The target was a DUF4399 domain-containing protein from Gammaproteobacteria, with the sequence: MDKTFKVKFGVEGIALAPAGDQTANTGHHHLLIDVDQLPAENLPIPMDANHLHFGKAQTETEVTLTPGKHTLQLELGDKNHVPFNPVIVSKKITVTVK

The starting binder was a nanobody (VHH): QVKLQQSGGGLVQPGGSLRLSCAASESISSDSYMGWYRQAPGNQRELVATINGDGKAFYADSVKGRFTISRDNAKNTVYLQMNNLEPGDTAVYYCNLYYEAERGENLFYWGQGTQVTVSS

Here is the predicted structure of the unmutated complex.
Amino acid sequence: MDKTFKVKFGVEGIALAPAGDQTANTGHHHLLIDVDQLPAENLPIPMDANHLHFGKAQTETEVTLTPGKHTLQLELGDKNHVPFNPVIVSKKITVTVK
Amino acid sequence: QVKLQQSGGGLVQPGGSLRLSCAASESISSDSYMGWYRQAPGNQRELVATINGDGKAFYADSVKGRFTISRDNAKNTVYLQMNNLEPGDTAVYYCNLYYEAERGENLFYWGQGTQVTVSS
Repeated sequence: MDKTFKVKFGVEGIALAPAGDQTANTGHHHLLIDVDQLPAENLPIPMDANHLHFGKAQTETEVTLTPGKHTLQLELGDKNHVPFNPVIVSKKITVTVK
Repeated sequence: QVKLQQSGGGLVQPGGSLRLSCAASESISSDSYMGWYRQAPGNQRELVATINGDGKAFYADSVKGRFTISRDNAKNTVYLQMNNLEPGDTAVYYCNLYYEAERGENLFYWGQGTQVTVSS
């Protein structure tokens, strides 16, 4: 049985702004689900179900995961969804859904 | 529901050119991304090129200088011009449309896939 739970995002040193906002040094969260290697730094973070984009500067979301072990990690992207250099990421956590 | 219809592809010799097209069934917002991913047998799907509604384009390093992505918003169509093709470009190419709905929902749409084969 899939399980839905809330994930809250946090960031230091970078102001949040919606995608497309031209304000320098701002970004928005991306939630990497079951992603072993960070995305390429010169491209927008992939646009698929394993890389959720929160381009409205959201600081939380609900996540639905299938049974088993999953990893979650946050990464900040700029106004074009491109990772910062150096990357700004959370630690990767593991959750187990029964 | 948005449908993506791909065309183009086929068999080409090394050094040759192909043009892929992908037409969306509905108008596409200016803050969306359309692009191309590819997947060779045994490999993960990888982003090749993507372009937003304002015409800002991004390319994987492996295709820079050889591939050009363009977007015709009036026709709801994205094109990938592939020049100087190499055997390593052989893959199924998938068109992708992404945008975030007004309430923050991530919306992804995929085309049916187009085989590109580069072989002498």

The site on the target comprised a loop from Asn42 to Ala49, a strand from His51 to His53, the following loop through Gln58, and a separate loop bearing Asn80, His81 and Val82. The nanobody met it with all three CDRs and part of its framework. Residues are numbered sequentially along each chain, rather than by an antibody scheme. All structures and outcomes were computed, and none was checked by experiment. Each trial was made on the best design so far, called the baseline.

The first trial combined Y33W in CDR1 with A101S in CDR3. Tyr33 lay against the target's Met47 and His81 and hydrogen-bonded to its Asn80 backbone, while Ala101 grazed its Lys56. Given both edits, the binder was predicted to bind better, and they were kept. Trp33 gave up the hydrogen bond but spread across the target's Pro44, Met47, Asn80 and His81, and the binder's Trp110 gained contact with the target's Asp48. Ser101 remained peripheral. The broader ring was the likelier cause, though neither edit was tried alone.

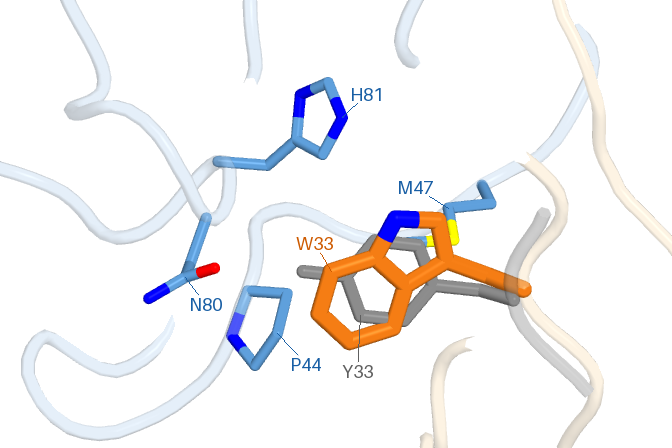
Y33W, with the old side chain in gray, the new one in orange, and the target's Pro44, Met47, Asn80 and His81 in blue. The close-ups each come from a single predicted structure, whose polar contacts are dashed; the text follows the consensus of the predictions, so the two can differ.

The second trial paired F58L in CDR2 with N106Q in CDR3. Phe58 covered the target's Pro44, Asn80 and Val82, and Asn106 touched its Leu52 and His53, hydrogen-bonding to the His53 backbone. As modelled, the pair was a large loss for binding. The variant could not be placed reliably on the target, so the smaller hydrophobic side chain and the longer amide could not be judged separately.

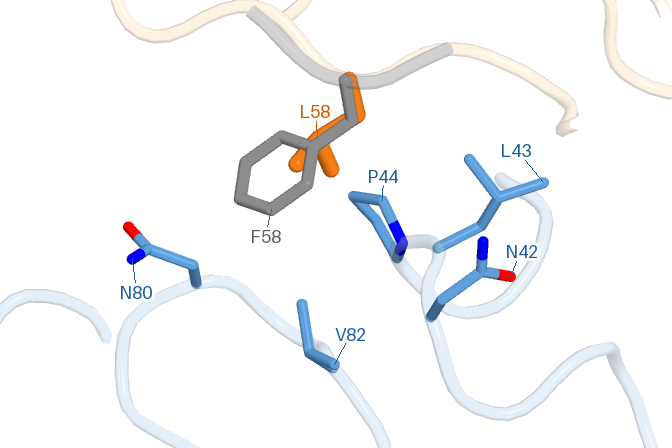
F58L, overlaid on the earlier design's pose, with the target's Pro44, Asn80 and Val82.

The third trial assessed W33I, removing the indole that spanned the target's Pro44, Met47, Asn80 and His81. The binder was predicted to underperform the baseline. Ile33 reached only Met47 and His81. The binder's Asn52 gained a hydrogen bond to the target's Asn80, but its Thr50, Asn96 and Glu100 all lost contacts. A compact, branched side chain apparently could not bridge the two target loops as the flat ring had.

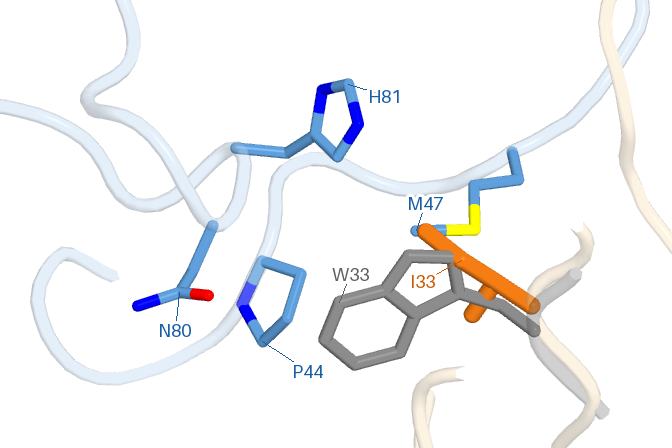
W33I beside the target's Pro44, Met47, Asn80 and His81.

In the fourth trial, Y98F removed the hydroxyl from a CDR3 ring resting on the target's Met47 and His53. Compared with the baseline, it produced tighter predicted binding and was carried forward. Phe98 kept the same partners, so the contacts did not explain the gain. Possibly the hydroxyl had been partly buried without a good hydrogen-bonding partner.

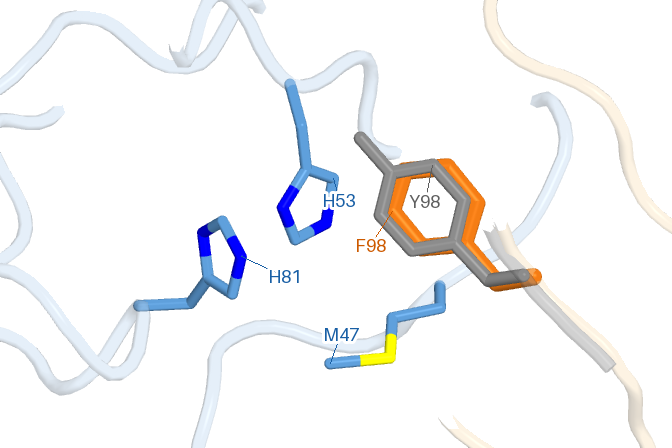
Y98F beside the target's Met47, His53 and His81.

The fifth trial made E100I in CDR3. Glu100 lay along the target's Gly55 and Lys56, with hydrogen bonds to the Gly55 backbone and to Gln58. With isoleucine there, the binder was expected to bind worse. Ile100 retained only the Lys56 contact, and in this baseline its hydrocarbon side chain seemingly offered too little to offset the lost hydrogen bonds.

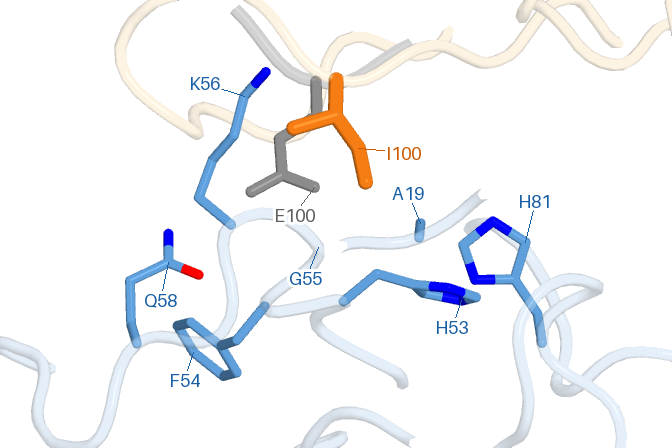
E100I with target residues including Gly55, Lys56 and Gln58.

The sixth trial, F98L, replaced the ring lying against the target's Met47 and His53. The edit was a large loss for predicted binding. Leu98 touched Met47 alone. The binder's Trp33 lost its contact with that methionine, and its Tyr37 and Asn96 lost their hydrogen bonds to the methionine's backbone. New contacts from the binder's Phe58 and Asn106 did not compensate. The ring probably both reached His53 and held Met47 in place for the surrounding residues.

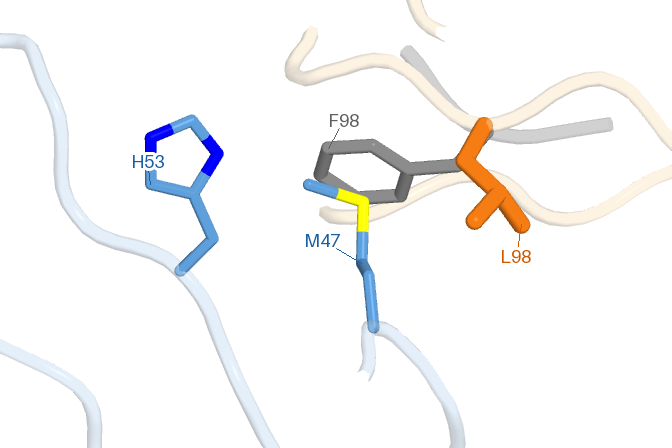
F98L beside the target's Met47 and His53.

The seventh trial assessed T50R and F58L in CDR2 together with F98V and F108Y in CDR3. On the target, Thr50 touched Pro44; Phe58 touched Pro44, Asn80 and Val82; Phe98 touched Met47 and His53; and Phe108 touched Met47, Asp48, Ala49 and Leu52. The binder was predicted to fall far below the baseline, with no dependable binding arrangement. Losing the ring at 98 was a plausible cause, given the preceding trial, but the other edits may have contributed.

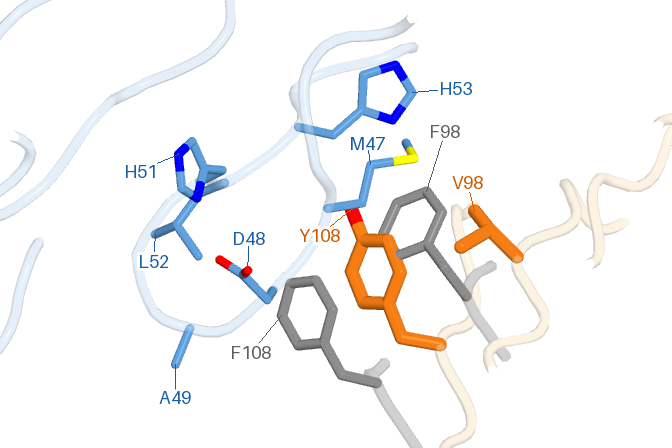
F108Y and F98V with target residues including Met47, Asp48, Leu52 and His53.

The eighth trial combined D54G in CDR2 with E100I, R103S and F108I in CDR3. The binder's Asp54 and Arg103 had no persistent target contacts. Glu100 hydrogen-bonded to the target's Gly55 backbone and Gln58, and Phe108 covered its Met47 to Ala49 and Leu52. Together the edits produced tighter predicted binding, and all four entered the baseline. Gly54 and Ser103 made no lasting contacts either, Ile100 only brushed the target's His53, Gly55, Lys56 and His81, and Ile108 rested on its Asp48. These sparser contacts did not account for the improvement. Since E100I alone had been unfavorable, its effect was evidently offset or altered by the other edits, perhaps through loop shape.

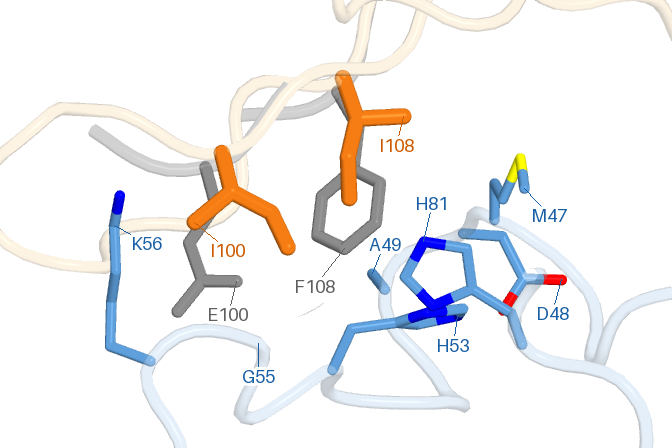
E100I and F108I with target residues including Asp48, His53, Gly55 and Lys56.

The ninth trial made N96S and I100T in CDR3. Asn96 hydrogen-bonded to the target's Met47 backbone, whereas Ile100 lay only loosely against the target. Given these edits, the binder was predicted to bind far worse, and no consistent complex emerged. Serine may have been too short to preserve the backbone hydrogen bond, although its effect was not separated from that of the threonine.

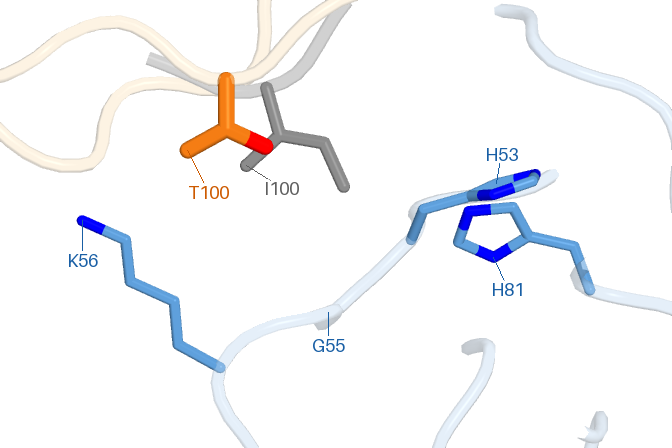
I100T with the target's His53, Gly55, Lys56 and His81.

In the tenth trial, G104Q added a side chain to a CDR3 position that skimmed the target's His53, Lys56 and Gln58. As modelled, this was a loss for binding. Gln104 settled against Lys56, and the binder's Ile100 gained contact with His53, so the added contacts did not explain the result. The loop may have needed a backbone conformation that glycine adopts more readily.

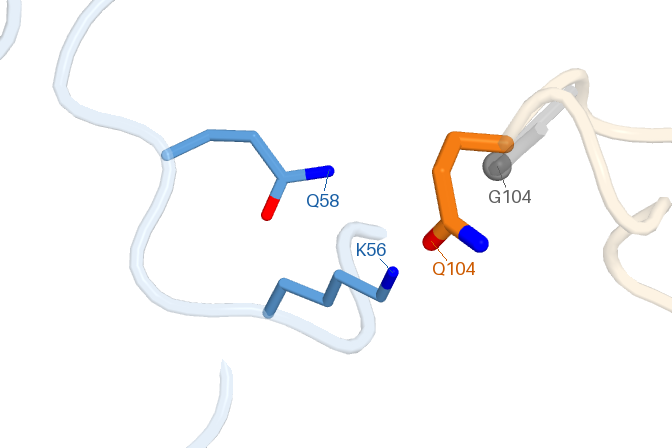
G104Q beside the target's Lys56 and Gln58.

The eleventh trial assessed T50V, at the binder's contact with the target's Pro44, and E102D, at a CDR3 position just within reach of its Lys56. The binder was predicted to perform like the baseline, which was left unchanged. Both contacts persisted. Valine closely matches threonine in shape and aspartate keeps the negative charge, suggesting that neither the hydroxyl at 50 nor the extra length at 102 mattered much.

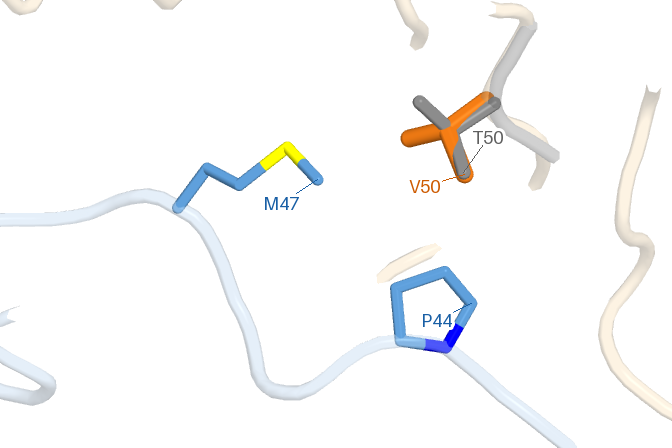
T50V beside the target's Pro44 and Met47.

The twelfth trial combined W33H, T50Y, Y59F and N106H. Trp33 bridged the target's Pro44 and His81 loops, Thr50 touched its Pro44, Tyr59 in CDR2 grazed its Leu43, and Asn106 bonded to its His53 backbone. Compared with the baseline, the set produced far looser predicted binding, without a reliable placement. A smaller ring at 33, crowding at 50 or a disturbed hydrogen bond at 106 could each have contributed.

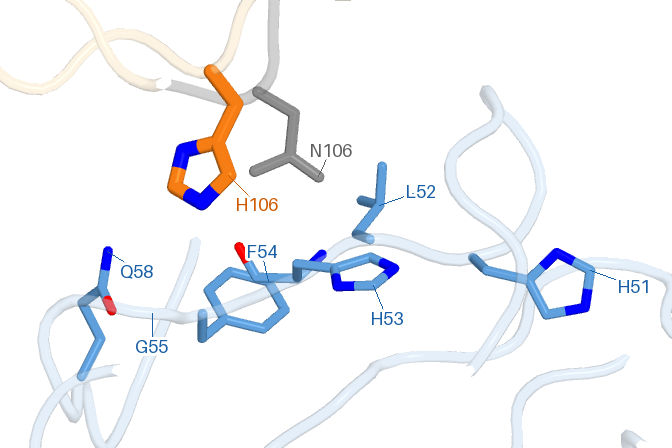
N106H, overlaid on the earlier design's pose, with target residues including Leu52 and His53.

The thirteenth trial made N106Q alone, lengthening the amide that lay against the target's His53 and bonded to its backbone. With this edit, the binder was expected to bind far worse. Gln106 kept the hydrogen bond but leaned on Leu52 in place of His53, while the binder's Ile100 and Ile108 gained contacts with the target's Gly55 and Met47, respectively. The contacts gave little hint of so large a loss; the extra methylene may have strained CDR3 against the target strand. This edit might also have sufficed to explain the second trial.

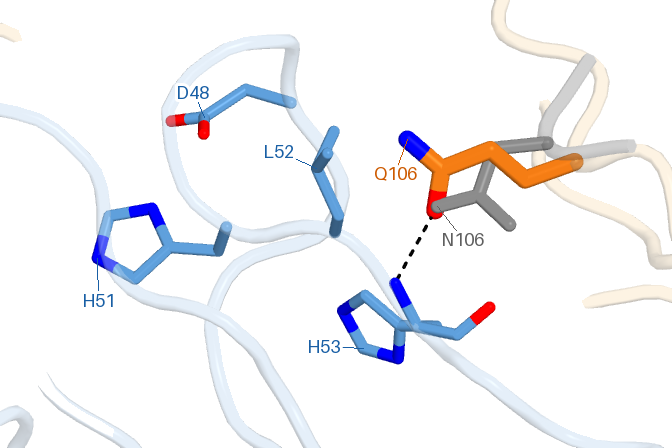
N106Q with the target's Asp48, His51, Leu52 and His53.

The fourteenth trial applied F98L to the current baseline, in which Phe98 still rested on the target's Met47 and His53. It was a large loss for predicted binding, and this time the binder could not be positioned with confidence. The apparent need for a ring had thus survived the changes elsewhere in CDR3.

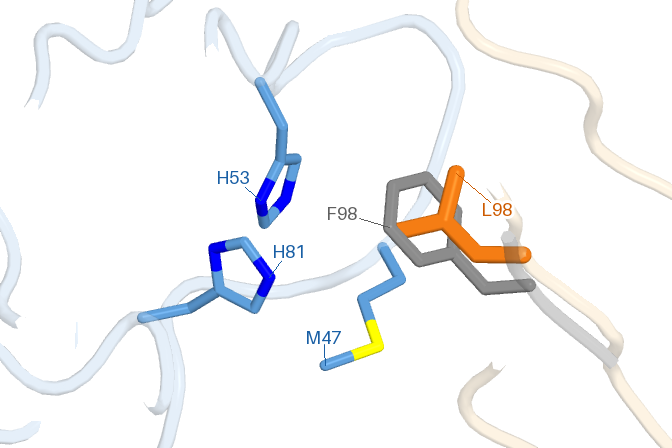
F98L with the target's Met47, His53 and His81.

The fifteenth trial assessed T50I, F58V, Y59S and S101A. Thr50 and Phe58 shared the target's Pro44, with Phe58 extending to its Asn80 and Val82; Tyr59 and Ser101 lightly touched its Leu43 and Lys56. The binder was predicted to underperform the baseline severely, and its position was unresolved. Valine could hardly cover the same surface as Phe58, making that edit a reasonable but unproven suspect.

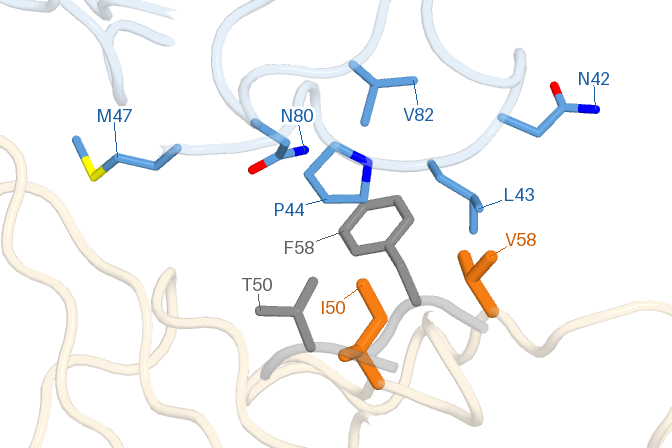
F58V and T50I with target residues including Pro44, Asn80 and Val82.

The sixteenth trial paired N106Q with I108A, altering the binder's contacts with the target's His53 and Asp48. Relative to the baseline, they produced far looser predicted binding and no settled complex. Because N106Q alone had been so costly, little could be inferred about alanine at 108.

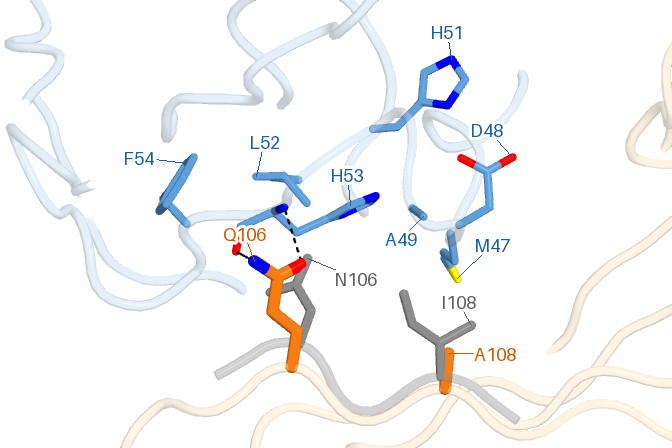
N106Q and I108A with target residues including Asp48, Leu52 and His53.

The seventeenth trial combined T50R, Y59R, F98L and S101K. Thr50 touched the target's Pro44 and Phe98 its Met47 and His53, while Tyr59 and Ser101 sat at the margins near its Leu43 and Lys56. Given these edits, the binder was predicted to bind far worse, with no credible placement. F98L could have accounted for this by itself, although long, positively charged side chains would also be expected to suit the nonpolar Leu43 and Pro44 poorly.

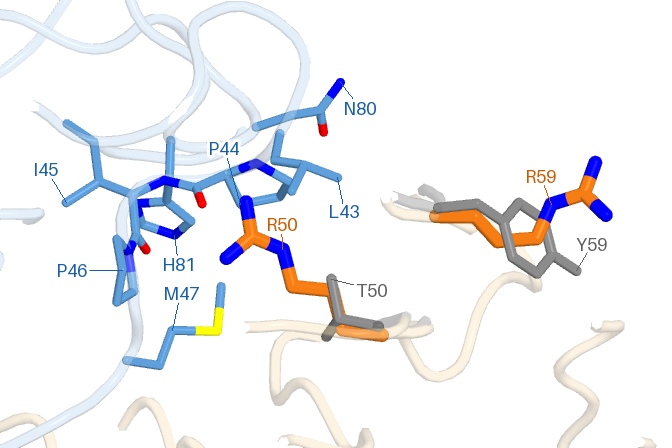
T50R and Y59R, overlaid on the earlier design's pose, with target residues including Leu43 and Pro44.

The best design overall was that of the eighth trial, carrying Y33W, D54G, Y98F, E100I, A101S, R103S and F108I. It was predicted to bind far better than the starting nanobody, although its modelled interface was only moderately confident. Its sequence was: QVKLQQSGGGLVQPGGSLRLSCAASESISSDSWMGWYRQAPGNQRELVATINGGGKAFYADSVKGRFTISRDNAKNTVYLQMNNLEPGDTAVYYCNLFYISESGENLIYWGQGTQVTVSS

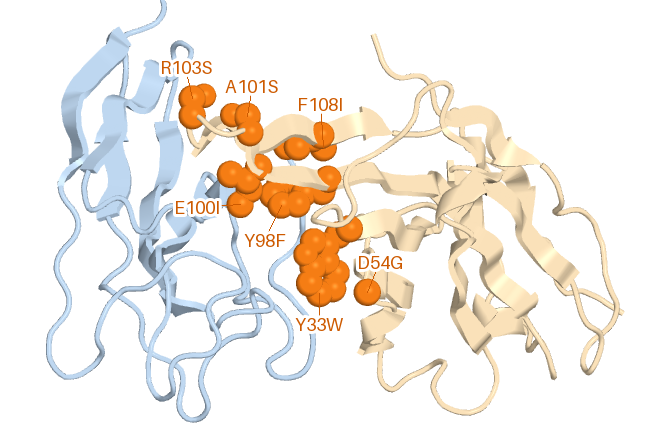
The final complex, with the target in pale blue, the binder in pale orange, and side chains that differ from the start as orange spheres.

Taken together, the predictions favored a binder that surrounded the target's Met47 with aromatic rings and hydrogen-bonded to the nearby backbone. Binder position 33 was best served by a broad ring, tryptophan, joining Pro44 and Met47 to Asn80 and His81. Position 98 favored phenylalanine over tyrosine, and strongly over leucine, against Met47 and His53. Position 106 favored the short amide of asparagine at the His53 backbone, and position 104 favored glycine over glutamine. Position 50 accepted a small, branched side chain against Pro44.

The best design also kept Phe58 over the target's Pro44 and Val82, and Asn96 bonded to its Met47 backbone; replacements of either fared badly, but only in combination with other edits. The framework added Tyr37, Leu47, Asp61 and Trp110 along the target's Asn42 to Asp48 loop, none of which was varied. Positions 100 and 108 accommodated isoleucine within one set of edits, without showing a preference for it. The changes to avoid, on these predictions, were aliphatic replacements of the rings at 33 and 98, a longer amide at 106, and removal of Glu100's hydrogen bonds without accompanying changes.